Side-chain replacements in an antibody Fv directed at a UPF0102 protein

A serine on a helix of the target is approached by three side chains from a single antibody loop: two phenylalanines lie against it, and an asparagine forms a hydrogen bond with it. The site continues into a largely nonpolar patch between helix and strand, with loops along its edge. The target is the UPF0102 protein HMPREF1141_3083 from Eubacteriales, and the binder is an antibody Fv. All structures and outcomes described here are computed predictions, not laboratory measurements.

Target sequence: MDNHSGKTGETYVADLLEQRGCRILCRNYHSRFGEIDIIAQDGGYLVFVEVKTRGKRCFGVPQEAVTASKRRKLILTASQYLSEHDSGLQPRFDVAVVRTDEAEQVVLTEYFENAFDAEGCFA

Starting design: VH: QVQLQESGPGLVKPSQTLSLTCSFSGFSLDTDEMGVGWIRQPSGKGLEWLAHIFFNGFELYNPSLKSRLTISKDTSKNQVSLKITSVTAADTAVYFCAHIKIFSRSADYWGQGTLVTVSS VL: DIQMTQSTSSLSASVGDRVTITCRASQSIHNSLNWYQQKPGKAVKLLIYYASKLQSGVPSRFSGSGSGTDYTLTISSLQQEDFATYFCQQGFGSPWTFGQGTKLEIK

A model of the two together, with the target as the first chain:
């Protein structure tokens, strides 16, 4: 069955997280500061996931998947979620890098747990 | 530097409303992702959390006291206020305001505290 | 409410001693456990957050450990300025709750 460009990177990562036993709590959560692509529970963690999609022609190593400016926006948006939701789970920021081919099909994902620390960004 | 200072009436009569003000500096309770909370300590006793107010205006109250508490902020004055209605002798305590870190669920900077005595 | 228990209310020690203070939660709190120091006439200080992370400006002789329901604050070599009351606090559930405190006194 033909799939128009296939799954989005976010949907692919959300499905992957569910297959690994995570519970998706929210997708595309907005604040005045920015957006978080996926919010999930992973055991005792409340996980804020940024999904980065890269094309096949992308060069280089995905060593710094999220800029300092983007990290700040993610932290502010996660803070809003935490203030509004009485979750006792430990916050964690993860980054998923999704690579697609020329037909925009997912060919690779890399998942980085605890990619950055909120406390260090604001200390 | 983050600094907080409580001010209050010192003495309040039973059945009256206790009003407390926290004046702070070194952060913005509008643009920075944090909160300000109130904690009290009766003489010779443990600490009791009362309420937080967050940068986005969301309020969280201790359920056992919620019907008597009102927290509010004035971000233009860098102040947070707490009101406690219908006070009794059980409300006699040192009252602290504190800077709240949302992510660590901790109070990382505290004021020096202000004593409030409820007595006829 | 999640109850926090510090089984020792008072503890005597000498400068240079290794001191351990314990805290138990009535349910698992997933490392959402903070330690504070309180001295008369001074602002309360945060020492440790998330069970084991050292707050900025706190001496490295302070450390935290534990998981689930059982948590520990350790002072590796007690200094004169460390005589104070120490409280644990859980941030896992509302309302936030504190242990009753452990007073560390000079022997």
């Amino acid at each position: 069955m033909d799939n128009h460009s296939g799954k989005t990177g976010e949907t692919y990562v959300a499905d992957l997280l569910e297959q690994r036993g995570c519970r998706i709590l929210c997708r595309n959560y907005h604040s005045r500061f920015g957006e978080i692509d996926i919010i999930a529970q992973d055991g005792g963690y409340l996980v804020f996931v940024e999904v980065k999609t890269r094309g096949k022609r992308c060069f280089g190593v995905p060593q710094e998947a999220v800029t300092a400016s983007k990290r700040r926006k993610l932290i502010l948006t996660a803070s809003q979620y935490l203030s509004e939701h009485d979750s006792g789970l430990q916050p964690r920021f993860d980054v998923a890098v999704v690579r697609t081919d020329e037909a925009e099909q997912v060919v690779l994902t890399e998942y980085f747990e605890n990619a950055f620390d909120a406390e260090g960004c604001f200390a | 530097q983050v600094q907080l200072q409580e001010s209050g009436p010192g003495l309040v009569k039973p059945s009256q409303t206790l009003s407390l003000t926290c004046s702070f500096s070194g952060f913005s309770l509008d643009t920075d992702e944090m909160g300000v909370g109130w904690i009290r300590q009766p003489s010779g006793k443990g600490l009791e959390w009362l309420a937080h107010i967050f940068f986005n205006g969301f309020e969280l109250y201790n359920p056992s006291l919620k019907s008597r508490l009102t927290i509010s902020k004035d971000t233009s004055k860098n102040q947070v206020s707490l009101k406690i209605t219908s006070v009794t002798a059980a409300d006699t305590a040192v009252y602290f305001c504190a800077h709240i870190k949302i992510f660590s669920r901790s109070a990382d900077y505290w004021g020096q505290g202000t004593l409030v005595t409820v007595s006829s | 409410d999640i109850q926090m228990t510090q089984s020792t209310s008072s503890l005597s020690a000498s400068v240079g001693d290794r001191v351990t203070i314990t805290c138990r939660a009535s349910q698992s709190i997933h490392n959402s456990l903070n330690w504070y120091q309180q001295k008369p006439g001074k602002a309360v200080k945060l020492l440790i957050y998330y069970a084991s992370k050292l707050q900025s400006g706190v001496p490295s002789r302070f450390s935290g450990s534990g998981s689930g329901t059982d948590y520990t604050l350790t002072i590796s070599s007690l200094q004169q300025e460390d005589f104070a009351t120490y409280f644990c606090q859980q941030g896992f559930g509302s309302p936030w709750t504190f242990g009753q405190g452990t007073k560390l006194e000079i022997k």

Binder residues are marked VH or VL and numbered sequentially along each chain, not by an antibody scheme. Each mutant is made from, and compared with, the best design so far, called the incumbent.

The first mutant, VH p.Phe58Arg + VL p.Phe92Tyr, leaves predicted affinity essentially unchanged. In CDR-H2, VH Phe58 rests against target Ser83 and Glu84 at the end of the helix. Arginine keeps both contacts and adds hydrogen bonds to their backbone. In CDR-L3, VL Tyr92 still lies against target Gly88 but loses the main-chain hydrogen bond that the phenylalanine makes there. The starting design remains the incumbent.

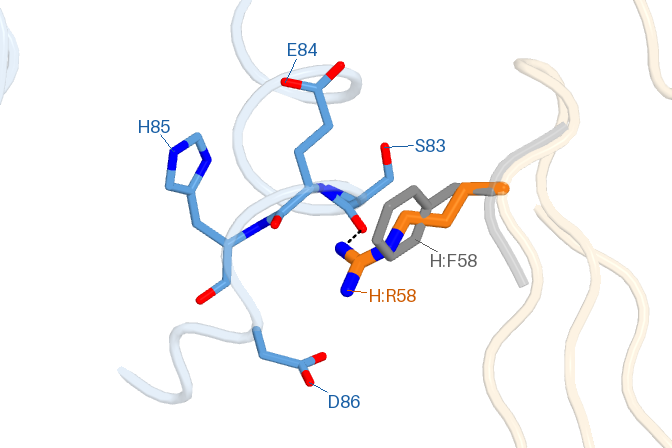
VH p.Phe58Arg, with the old side chain in gray, the new one in orange and target Ser83 to Asp86 in blue. Here and below, any dashes link polar atoms that lie close in one sampled model; only those that persist from model to model count as bonds in the text.

The pair VH p.Glu33Tyr + VL p.Ser94His is predicted to be tolerated, with no advantage. VH Glu33 in CDR-H1 contacts target Leu76, Ser79 and Phe122, and tyrosine keeps only the two nonpolar partners. In CDR-L3, VL His94 packs and hydrogen-bonds with target Asp86, which the serine only grazes. VH Phe55 also loses contact with target Phe33. Gains and losses may cancel, and neither replacement is kept.

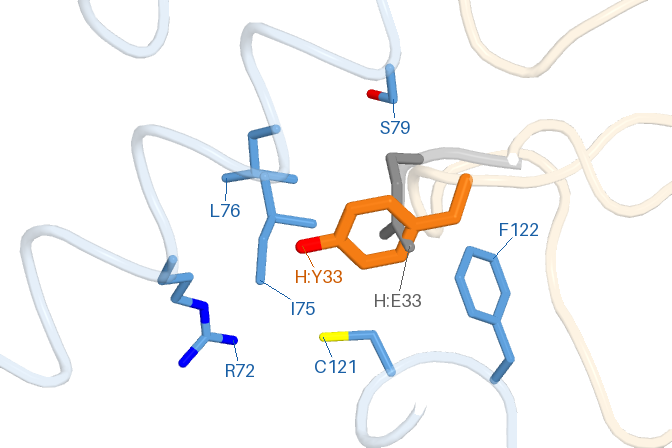
VH p.Glu33Tyr among target residues including Leu76, Ser79 and Phe122.

VL p.Tyr50Ala is predicted to weaken binding. This CDR-L2 tyrosine covers target Gln90 and Pro91 on the strand, whereas alanine scarcely reaches Gln90. Elsewhere, VH Phe55 leaves target Phe33, and VH Arg105 loses its hydrogen bond to the backbone of target Ser87. The broad ring probably supplies packing that a methyl group cannot, and the tyrosine stays.

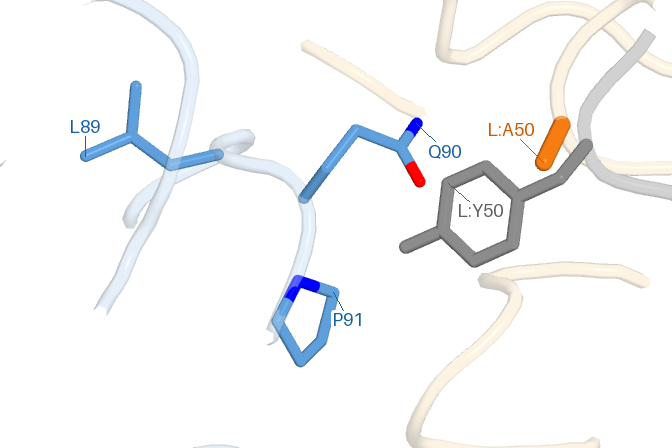
VL p.Tyr50Ala beside target Leu89, Gln90 and Pro91.

On its own, VH p.Phe58Arg is predicted to be neutral. Arginine again preserves the packing against target Ser83 and Glu84 and hydrogen-bonds to their backbone. These bonds may only repay the cost of ordering and desolvating a flexible, charged side chain. The incumbent keeps its phenylalanine.

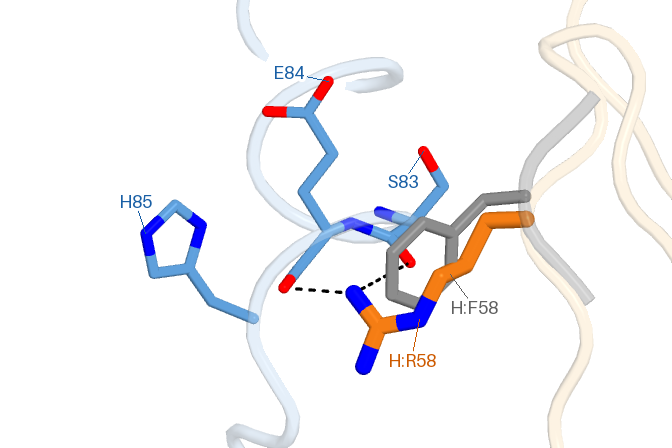
VH p.Phe58Arg next to target Ser83, Glu84 and His85.

With VH p.Glu33Gly + VH p.Lys101Asp, predicted affinity is much lower. The mutant cannot be placed reliably on the target, so only the old contacts offer clues. Glycine removes the side chain that meets target Leu76, Ser79 and Phe122. In CDR-H3, aspartate reverses the charge of a lysine just within reach of target Glu119, inviting repulsion. Either change or both could be responsible, and both are discarded.

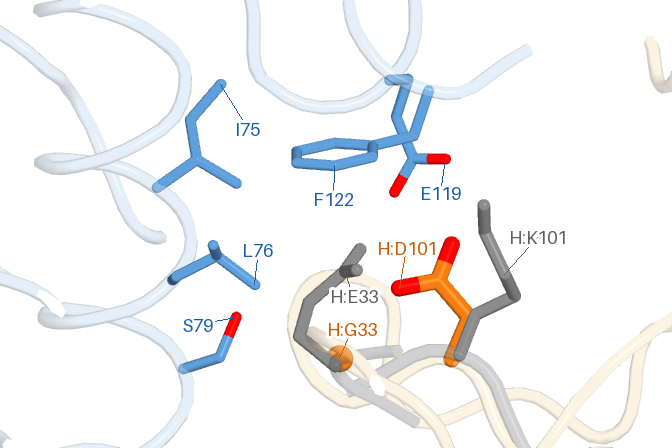
VH p.Glu33Gly + VH p.Lys101Asp laid onto the incumbent's pose, near target Leu76, Ser79, Glu119 and Phe122.

VL p.Lys53His makes no appreciable difference to predicted binding. Neither residue at this CDR-L2 position holds a lasting contact with the target, which plausibly explains the indifference. The incumbent stands.

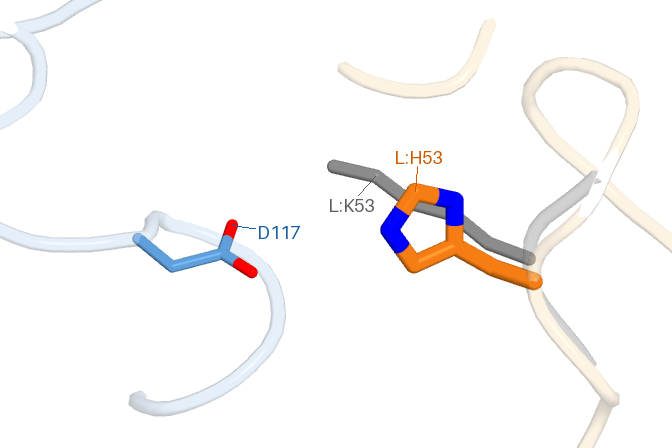
VL p.Lys53His shown with target Asp117.

VH p.Glu33Phe + VH p.Phe54Asn brings a large predicted loss. No dependable pose emerges, so the new contacts are unknown. One replacement puts a rigid ring where glutamate meets target Leu76, Ser79 and Phe122, and the other removes the CDR-H2 ring that lies on target Ser83. The earlier tolerance of tyrosine at VH position 33 casts some suspicion on the asparagine, but neither replacement is tested alone. The pair is dropped.

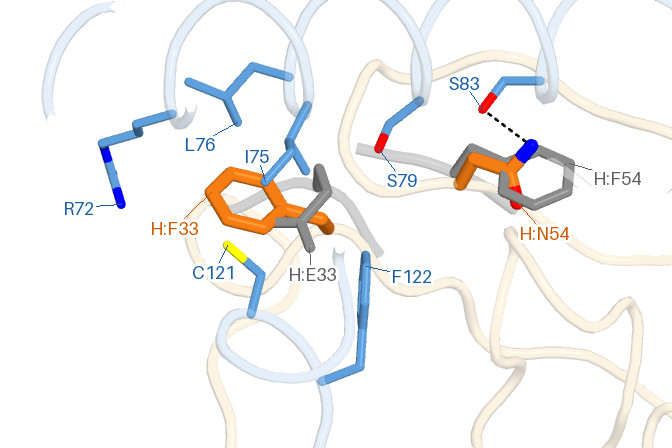
VH p.Glu33Phe + VH p.Phe54Asn with target residues including Leu76, Ser79, Ser83 and Phe122.

With VH p.Leu60Lys, predicted affinity is much higher. The CDR-H2 leucine has no persistent partner, but lysine forms a salt bridge with target Asp86 in the loop after the helix. VH Arg105 also gains hydrogen bonds to the backbone of target Gly88 and Leu89. A long, positive side chain suits the acidic residue, and the two basic residues together appear to secure this loop. The mutant becomes the incumbent.

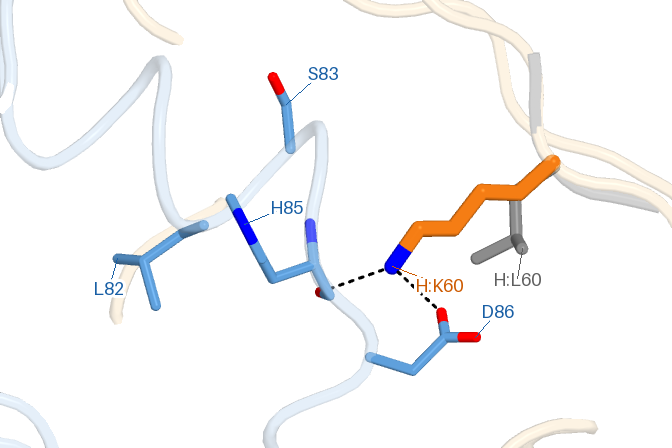
VH p.Leu60Lys near target Leu82, Ser83, His85 and Asp86.

VH p.Phe103Tyr is predicted to be severely damaging. This CDR-H3 phenylalanine sits among target Ile75, Ala78, Ser79, Leu82, Pro91, Phe93 and Ala118. Tyrosine retains those neighbors and adds hydrogen bonds to Ile75 and Ser79. However, a salt bridge between VH Lys101 and target Glu119 disappears, as does the contact of VL Tyr50 with target Pro91. The mostly nonpolar pocket probably accommodates a hydroxyl only at a cost in desolvation and fit that the new bonds cannot repay. Phenylalanine is retained.

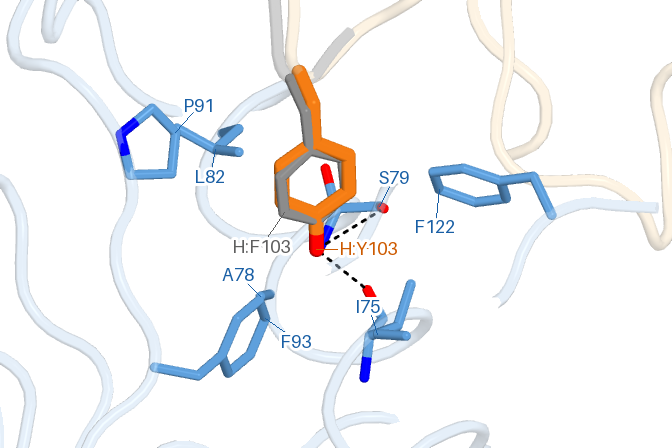
VH p.Phe103Tyr amid target residues including Ile75, Ser79, Leu82, Pro91 and Phe93.

A predicted loss follows from VH p.Phe58Arg + VL p.His30Tyr. VH Arg58 still lies against target Ser83 and Glu84, now without the hydrogen bonds seen before. In CDR-L1, VL His30 brushes target Gly44, while tyrosine finds no stable contact. The arginine's earlier neutrality points toward the tyrosine, although arginine may behave differently with VH Lys60 close by. These small contact changes do not settle the cause, and neither replacement is adopted.

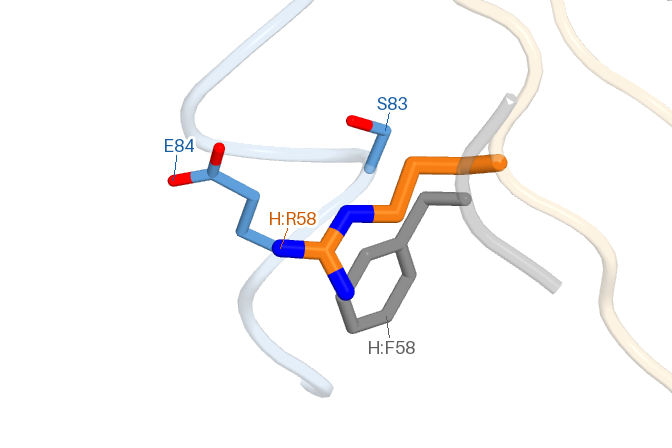
VH p.Phe58Arg alongside target Ser83 and Glu84.

VH p.Ile102Tyr + VL p.His30Asn is predicted to weaken binding greatly. VH Ile102 in CDR-H3 fits against target Ser79 and Leu82, whereas tyrosine shifts along the helix to Leu82 and Ser83. VL Asn30 gains hydrogen bonds to the backbone of target Gly44 and Gly88, but VH Arg105 loses its own bond to Gly88, and VH Glu33 parts from target Ser79. Crowding by the larger ring is a plausible cause, though the asparagine cannot be excluded. The incumbent is unchanged.

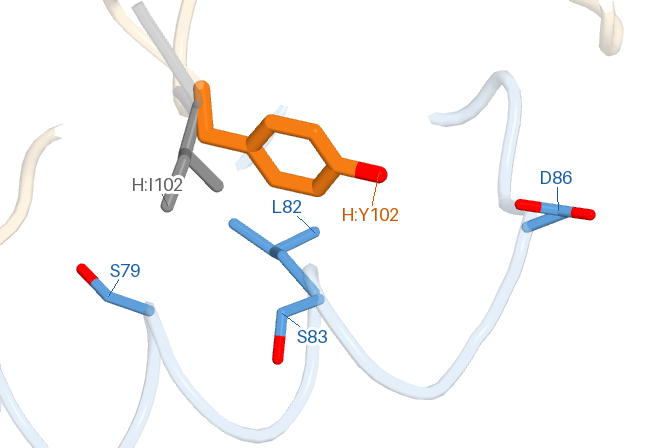
VH p.Ile102Tyr beside target Ser79, Leu82, Ser83 and Asp86.

The combination VH p.Asp32Tyr + VH p.Phe54Trp is predicted to be advantageous. VH Asp32 in CDR-H1 has no regular partner, while tyrosine hydrogen-bonds to target Arg32 and lies against target Phe33 and Leu76. VH Trp54 keeps an aromatic face on target Ser83, which VH Ile102 now also reaches. The added contacts seem to outweigh the packing lost between VH Glu33 and target Ser79 and between VH Phe55 and target Phe33. Credit cannot be divided, and both replacements enter the incumbent.

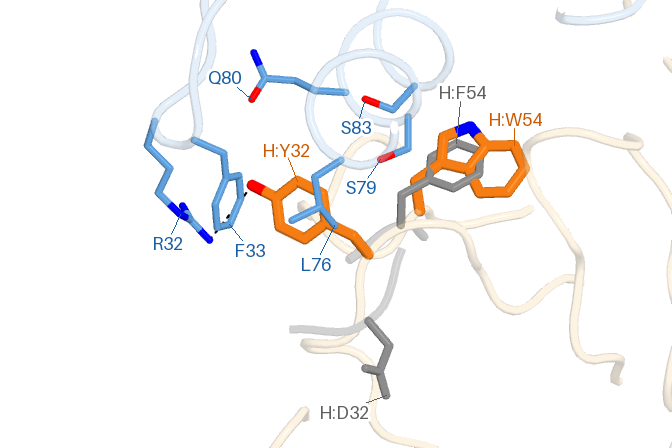
VH p.Asp32Tyr + VH p.Phe54Trp with target residues including Arg32, Phe33, Leu76 and Ser83.

VH p.Tyr32Gly + VH p.Asn56Ser yields a predicted gain. Glycine gives up the tyrosine's bond to target Arg32 and only skims target Phe33, Leu76 and Ser79. In CDR-H2, the shorter serine preserves the asparagine's hydrogen bond to target Ser83. Meanwhile, the backbone of VH Asp30 bonds to target Arg32, and VH Glu33 gains packing with target Leu76 and a main-chain hydrogen bond to target Ser79. Smaller residues, and glycine's flexibility, may let the loops settle more closely, though their separate effects are unknown. This mutant takes over as incumbent.

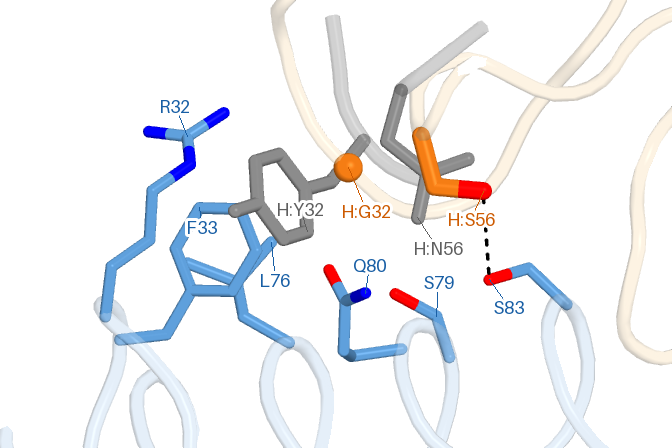
VH p.Tyr32Gly + VH p.Asn56Ser near target residues including Arg32, Leu76, Ser79 and Ser83.

Predicted affinity is lower for VH p.Phe55Asn + VH p.Ile102Val. In the incumbent, VH Phe55 of CDR-H2 spans target Phe33, Ser79, Gln80 and Ser83, and asparagine holds none of these contacts. VH Val102 keeps target Ser79 and Leu82 but no longer reaches Ser83. Both replacements remove nonpolar surface from the helix, which likely accounts for the result, and neither is carried forward.

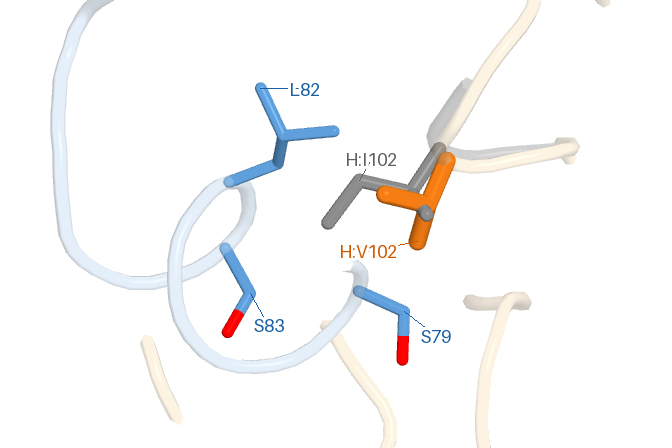
VH p.Ile102Val against target Ser79, Leu82 and Ser83.

The best design overall therefore differs from the start by VH p.Asp32Gly + VH p.Phe54Trp + VH p.Asn56Ser + VH p.Leu60Lys, with VL unchanged. Its predicted affinity is much higher than that of the starting design, and its interface is modelled with confidence. In this model VH Glu33 forms a salt bridge with target Arg72, and VH Lys101 forms one with target Glu119. VH Lys60 still touches target Asp86, although their salt bridge is no longer evident.

Final design: VH: QVQLQESGPGLVKPSQTLSLTCSFSGFSLDTGEMGVGWIRQPSGKGLEWLAHIWFSGFEKYNPSLKSRLTISKDTSKNQVSLKITSVTAADTAVYFCAHIKIFSRSADYWGQGTLVTVSS VL: DIQMTQSTSSLSASVGDRVTITCRASQSIHNSLNWYQQKPGKAVKLLIYYASKLQSGVPSRFSGSGSGTDYTLTISSLQQEDFATYFCQQGFGSPWTFGQGTKLEIK

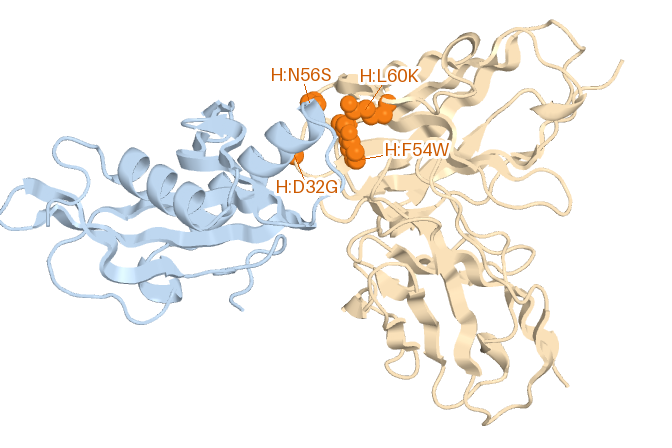
The whole final complex, with the target in pale blue, the binder in pale orange and the side chains that differ from the start as orange spheres.

For this target, the predictions favor a closely fitted nonpolar center: phenylalanine at VH 103 in the pocket between helix and strand, isoleucine at VH 102 on the helix, and tyrosine at VL 50 over the strand. Aromatic rings at VH 54 and 55, with glycine at VH 32 and a small hydrogen-bonding residue at VH 56, suit the helix face. The evidence for those four positions and for VH 102 comes only from paired replacements. At the rim, the predictions favor complementary charge and polarity, most clearly lysine at VH 60 near target Asp86, accompanied by VH Lys101 at target Glu119, VH Glu33 at target Arg72 and VH Arg105 along the loop backbone. They disfavor a hydroxyl on the pocket ring and truncation of VL Tyr50, and probably also extra bulk at VH 102, an acid at VH 101 and loss of the rings at VH 54 or 55. Extra hydrogen bonds do not by themselves ensure a predicted gain, particularly when they disturb the surrounding fit.